The target is a phage-related tail protein from Pseudomonadota, and the sequence used here may be just one domain of it. Its binding site spans several helices and the loop at its C-terminus.

Target sequence: MTPTFSPAIPLDQPIARGEQTITDLKVRKPGAGELRGLKLTDVLQLDVTALATLLPRISSPTLTTADVNAMDPADLLAVGQEVQVFFLPKAQREADFPTA

Starting design, a 94-residue minibinder: SEEEDKEIKELAKEVIEEFKEKGYPRKAFNFYYMMKVPPNNEQLTEKDLLEALISYLEKMKKKIKEKGLEKEFAEMIEKIDKLIAIFKKRLKEQ

The site offers hydrophobic side chains such as the target's L46, V48, P73, L77, V85, L88 and F97, mixed with polar Q81 and Q84 and acidic D12, E82 and D96. The binder faces it mainly with helices 2 and 3 and the neighboring loops. All structures and binding outcomes here come from computation, and none has been measured. Every mutation is in the binder, and each candidate is built on, and compared with, the best design so far.

## Candidate 1: K63H

K63H leaves predicted affinity about the same. The binder's K63, in helix 3, lies against the target's F97, and histidine does likewise. Either a lysine's carbon chain or an imidazole seems able to cover this part of the ring. The starting design remains the best design so far.

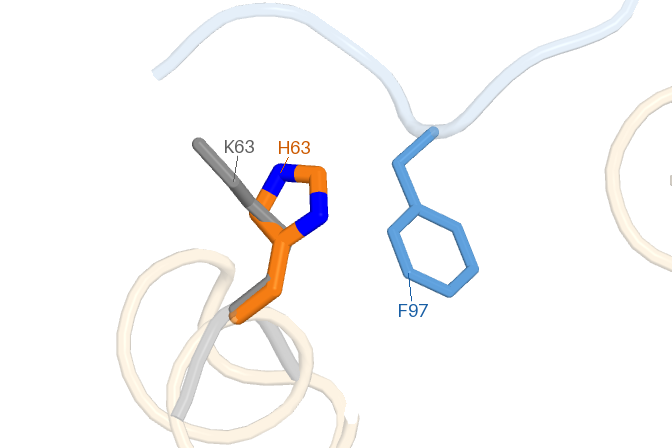
K63H beside the target's F97, with the old side chain in gray, the new one in orange and target residues in blue. Only one of the repeated predictions is pictured each time, with dashes for its possible hydrogen bonds; a bond that most other predictions lack is treated as absent in the text.

## Candidate 2: Y56N and K67F

With Y56N and K67F, both in helix 3, computed binding hardly moves. Y56 only grazes the target's Q81, whereas asparagine hydrogen bonds to it and touches L77. Phenylalanine at 67 still meets the target's F97 and adds T99, but gives up lysine's contact with P98, including a hydrogen bond to its backbone. Gains and losses may cancel, and neither mutation is kept.

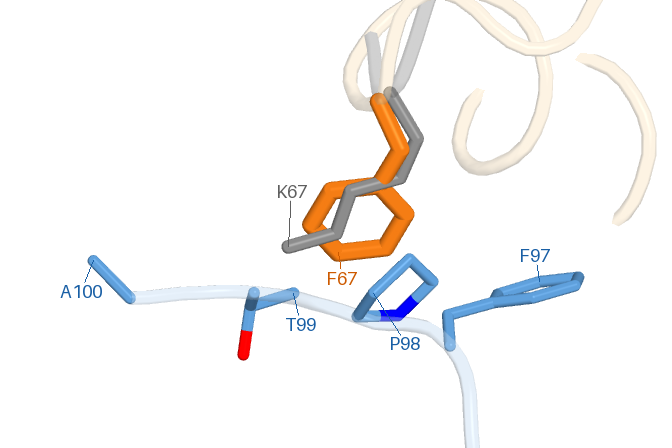
K67F with the target's F97, P98, T99 and A100.

## Candidate 3: R26N and K67E

R26N with K67E brings a large predicted loss, and the pair is dropped. The model cannot place this binder reliably, so only the old contacts offer clues. R26, in helix 2, forms salt bridges with the target's E82 and D96, lies along V85 and L88, and hydrogen bonds to the backbone of R93. Asparagine has neither that reach nor that charge. K67E also reverses a charge near the target's acidic tail, so either mutation could be responsible.

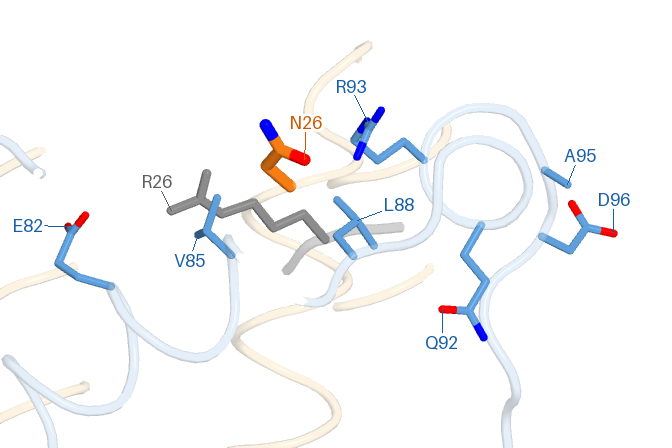
R26N among the target's E82, V85, L88, Q92, R93, A95 and D96.

## Candidate 4: N30L

N30L makes a better predicted binder. The binder's N30, in helix 2, touches the target's Q81 and hydrogen bonds to Q84. Leucine gives up the bond to Q84, keeps a backbone hydrogen bond to Q81, and nestles against Q81, Q84 and V85. Covering the valine and the carbon portions of the glutamines is probably worth more than the lost polar interaction. This becomes the best design so far.

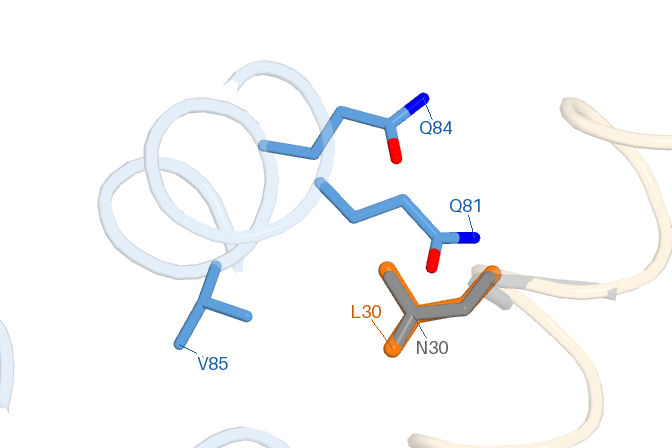
N30L against the target's Q81, Q84 and V85.

## Candidate 5: F29L and L69M

F29L and L69M together make no real difference to predicted affinity. In helix 2, the smaller residue at 29 holds on to the target's L88 but lets go of Q84, which the binder's Y33 picks up. Methionine at loop position 69 meets the target's F97 as leucine does. Both sites appear to tolerate another hydrophobic side chain, but the mutations are not retained.

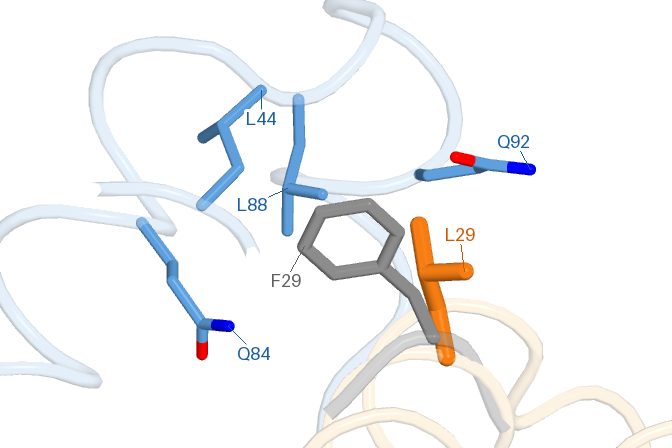
F29L near the target's L44, Q84, L88 and Q92.

## Candidate 6: L30V and M34I

Computed binding falls sharply with L30V and M34I, which are discarded. Valine at 30 reaches only the target's Q81, losing Q84 and V85. M34, a turn further along helix 2, spans the target's L46, L77 and Q81, while isoleucine keeps only L77. Both replacements branch next to the backbone, which shortens their reach and is less favorable in a helix. Hydrophobicity alone appears insufficient, though the loss cannot be divided between the two.

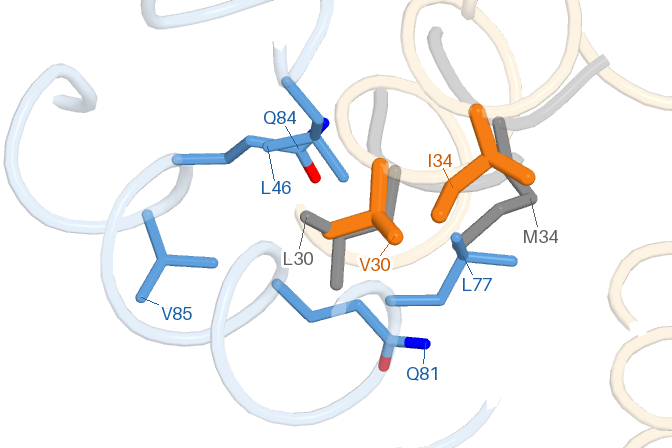
L30V and M34I with the target's L46, L77, Q81, Q84 and V85.

## Candidate 7: Y56K

Y56K lowers predicted affinity and is set aside. Unlike the tyrosine, lysine touches the target's L77 and hydrogen bonds to Q81. However, the binder's M34 loses the target's L46 and Q81, and Y33 loses Q45. Asparagine makes the same new contacts in candidate 2, alongside K67F, with no net loss, so those contacts are unlikely to be the problem. The long, charged lysine may instead disturb the packing around M34.

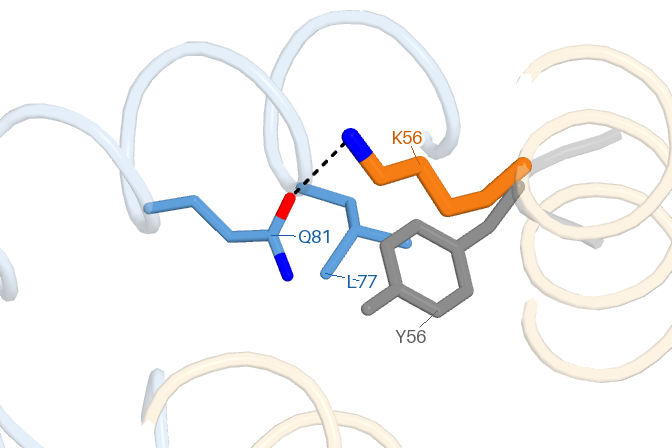
Y56K beside the target's L77 and Q81.

## Candidate 8: F19T and K27E

The combination of F19T and K27E is a much poorer predicted binder and is not pursued. No dependable arrangement of the complex emerges. Before mutation, F19 in helix 1 and K27 in helix 2 both contact the target's F97, and K27 forms a salt bridge with D96. Threonine would remove much of the cover for F97, and glutamate would set a negative charge beside D96. Both are plausible causes.

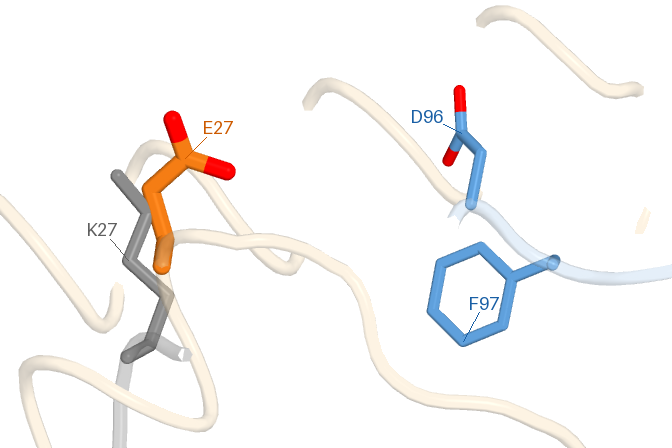
K27E next to the target's D96 and F97.

## Candidate 9: M34L

With M34L alone, computed binding goes down. Leucine merely brushes the target's L77 and Q81 and misses L46, all of which methionine contacts. The binder's L30 also loses its backbone hydrogen bond to Q81. Together with candidate 6, this suggests that the spot suits a long, flexible, unbranched side chain. Methionine stays.

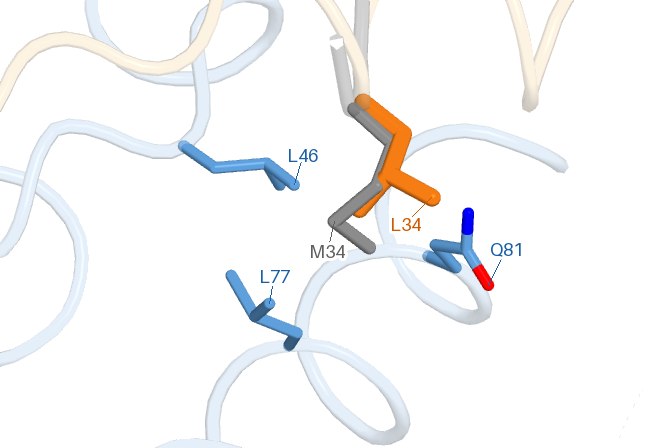
M34L facing the target's L46, L77 and Q81.

## Candidate 10: V37F and Q43F

V37F and Q43F, in the loop between helices 2 and 3, produce a steep predicted loss. F37 keeps valine's contact with the target's L46 and adds L77. F43 hardly reaches the target's T49, whereas glutamine lies on V48 and hydrogen bonds to T49 and N69. Farther off, the binder's F19 and I64 lose the target's F97, and K27 loses its salt bridge. The added bulk may shift the whole binder, and neither mutation is kept.

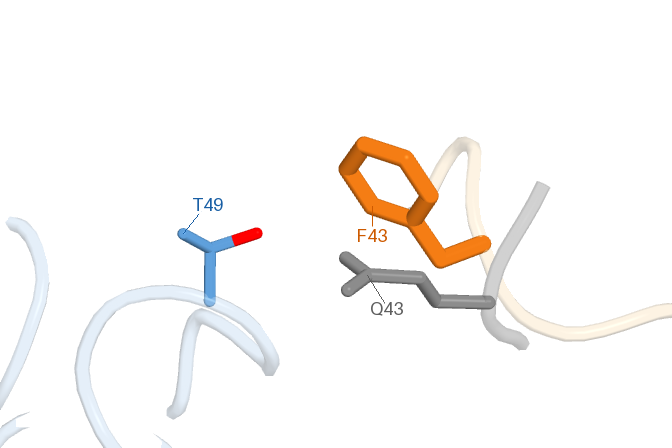
Q43F near the target's T49, with the old binder laid onto the new pose.

## Candidate 11: A52M

Predicted affinity is far lower with A52M. The binder's A52, in helix 3, sits against the target's P73 and A74. Methionine keeps P73 and trades A74 for L77, while the binder's M34 loses the target's L46 and the binder's L44 loses P73. The two proteins probably approach so closely here that a larger side chain wedges them apart. Alanine is retained.

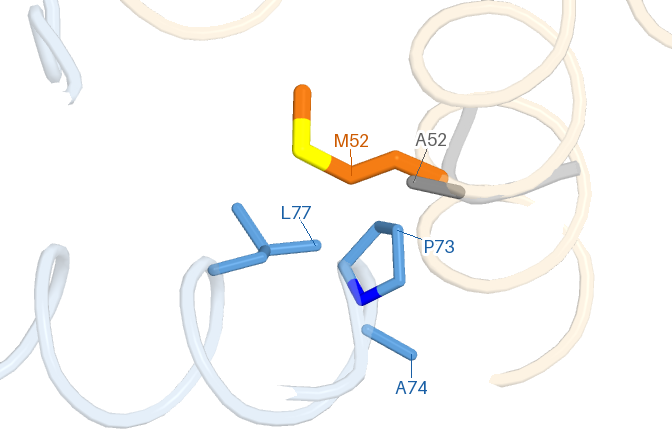
A52M with the target's P73, A74 and L77.

## Candidate 12: K27M and F73L

K27M plus F73L leaves computed binding essentially level. Methionine at 27 still lies against the target's F97 but cannot form the salt bridge with D96. Leucine at 73, in helix 4, has only a glancing contact with F97, while the binder's K63 and K67 gain contact with P98. The salt bridge from 27 therefore seems dispensable in this combination. The N30L design is still the best design so far.

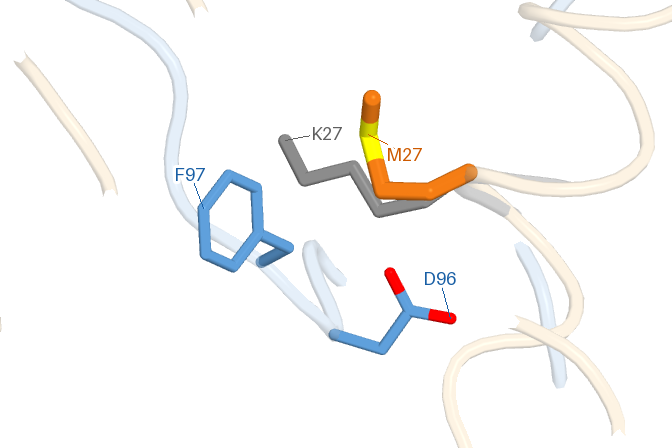
K27M beside the target's D96 and F97.

## Candidate 13: K27V and V37A

K27V with V37A gives a poorer predicted binder, so both are left behind. Valine at 27 loses the salt bridge with the target's D96 and scarcely meets F97. Alanine at 37 loses the target's L46 and only skims Q45. Since M27 also lacks the salt bridge, reduced hydrophobic contact at one or both sites is the likelier explanation.

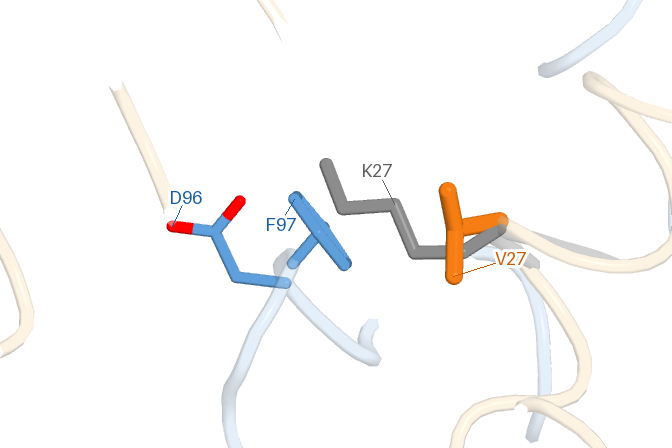
K27V with the target's D96 and F97.

## Candidate 14: K27R and Q43S

Computed binding goes up with K27R and Q43S. Arginine preserves both of lysine's roles, pairing with the target's D96 and lying against F97. Serine stays in touch with the target's V48 but drops the hydrogen bonds to T49 and N69. The contacts do not explain the gain. Arginine's broad, flat end may fit better, or a smaller residue may ease the loop, but neither is tested alone. Both are carried forward with N30L as the best design so far.

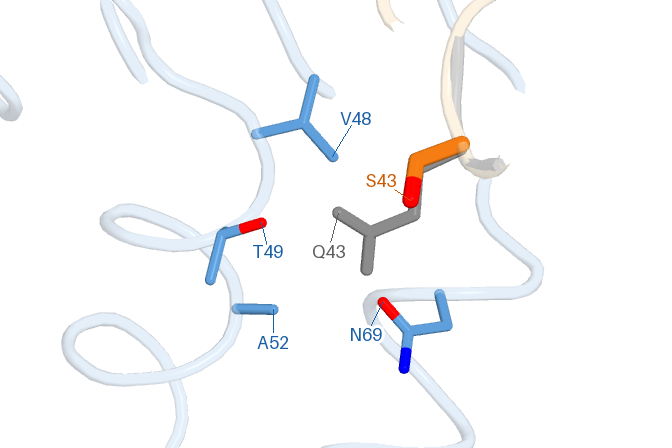
Q43S near the target's V48, T49, A52 and N69.

## Candidate 15: F73H

F73H has no appreciable effect on predicted affinity. Histidine makes only faint contact with the target's F97, which phenylalanine meets more fully. This suggests that binder position 73 is a minor part of the pocket around that ring. The mutation is not adopted.

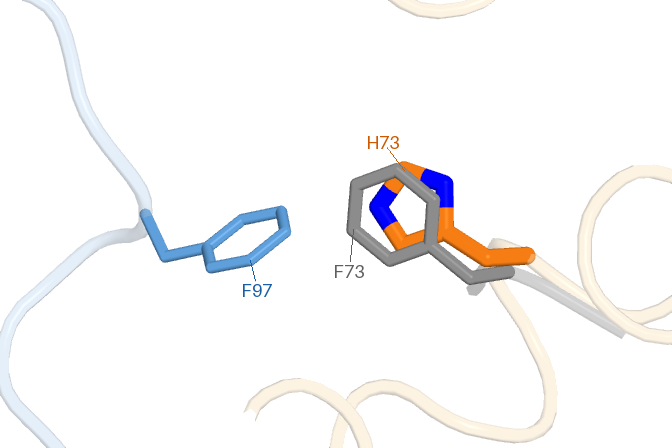
F73H beside the target's F97.

## Candidate 16: P25F and S55G

The result of P25F and S55G is a predicted loss, and both are dropped. P25, at the start of helix 2, touches the target's Q92 and A95, while phenylalanine keeps only Q92. Glycine in helix 3 loses serine's light contacts with the target's D12 and A74, and the binder's K67 slips off F97. Proline suits a helix start and glycine tends to loosen a helix, so either mutation might unsettle the binder's shape.

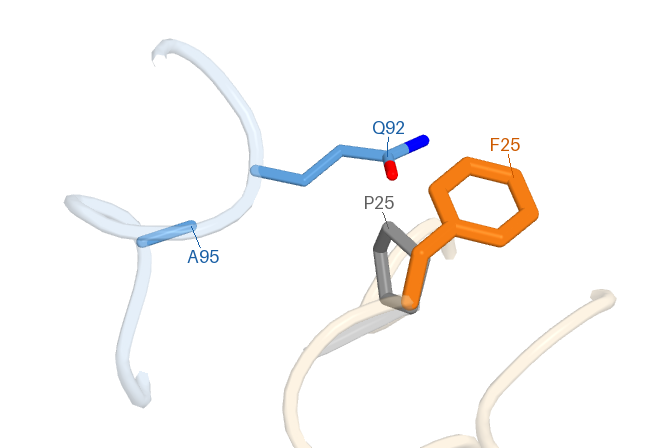
P25F with the target's Q92 and A95.

## Candidate 17: K59H

K59H sends computed binding far down. The binder's K59, in helix 3, forms a salt bridge with the target's D12, while histidine makes no lasting contact with the target. Histidine is shorter and mostly uncharged at neutral pH, so the loss of this ion pair is the likely cause. Lysine stays.

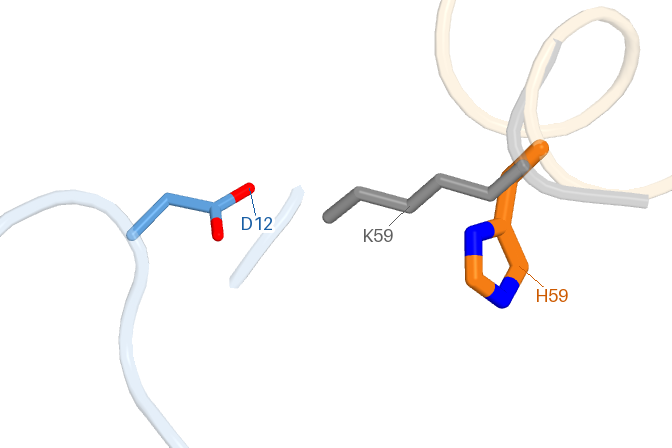
K59H opposite the target's D12.

## Candidate 18: D48A and F73L

D48A and F73L together raise predicted affinity, and both are kept. Alanine at 48, in helix 3, touches the target's P73 as aspartate does. Leucine at 73 maintains contact with the target's F97, and the binder's K67 gains P98. Removing a charge from beside a nonpolar proline may help, and alanine favors a helix. Other candidates that alter position 73 show no net change, which hints at D48A, but no candidate isolates it.

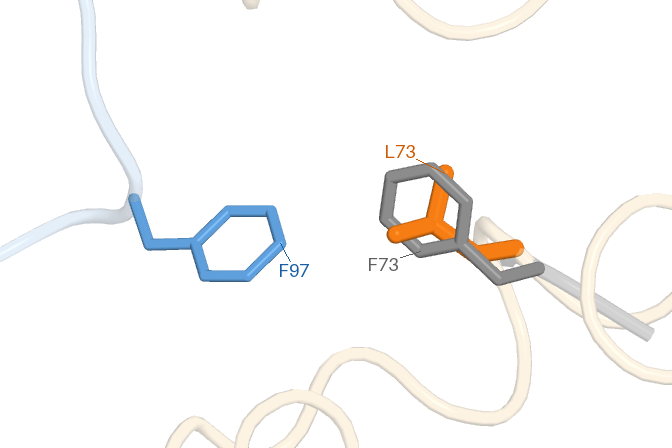
F73L against the target's F97.

## The overall best design

Candidate 18 is the best overall, carrying K27R, N30L, Q43S, D48A and F73L. It is a far better predicted binder than the starting design, and its interface is modelled with confidence.

Final sequence: SEEEDKEIKELAKEVIEEFKEKGYPRRAFLFYYMMKVPPNNESLTEKALLEALISYLEKMKKKIKEKGLEKELAEMIEKIDKLIAIFKKRLKEQ

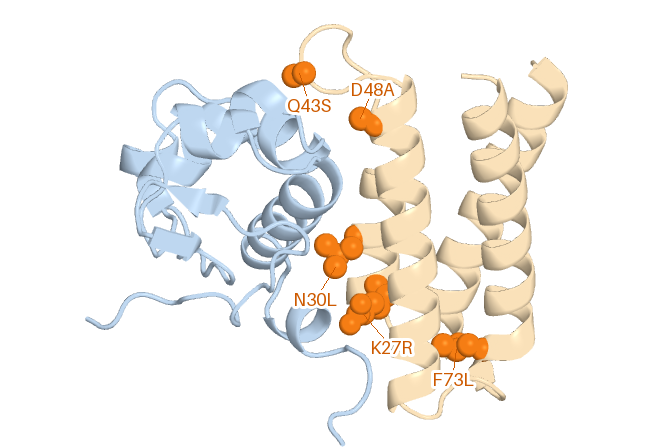
The whole final complex, with the target in pale blue, the binder in pale orange and the side chains that differ from the start as orange spheres.

## What this target wants

The predictions favor a binder whose helix 2 reaches well onto the target's helical face. Leucine at binder position 30 covers the target's Q81, Q84 and V85, and methionine at 34 spans L46, L77 and Q81. Nearby, they favor modest side chains: alanine at 52 and, on evidence from paired mutations, valine at 37, serine at 43 and alanine at 48.

The target's F97 is enclosed by binder positions 19, 24, 27, 63, 64, 67, 69 and 73, using hydrophobic side chains and the carbon chains of basic ones. There is some latitude at 63, 67, 69 and 73, while 27 appears to need length. Long, positive side chains suit the target's acids, most clearly K59 opposite D12, and probably R26 and R27 beside D96.

The predictions argue against bulk at 52, branching at 34, lysine at 56 and giving up the salt bridge from 59. Paired mutations also caution against shortening 19, 26 or 30, placing acids at 27 or 67, and crowding the loop at 37 and 43 with aromatic rings.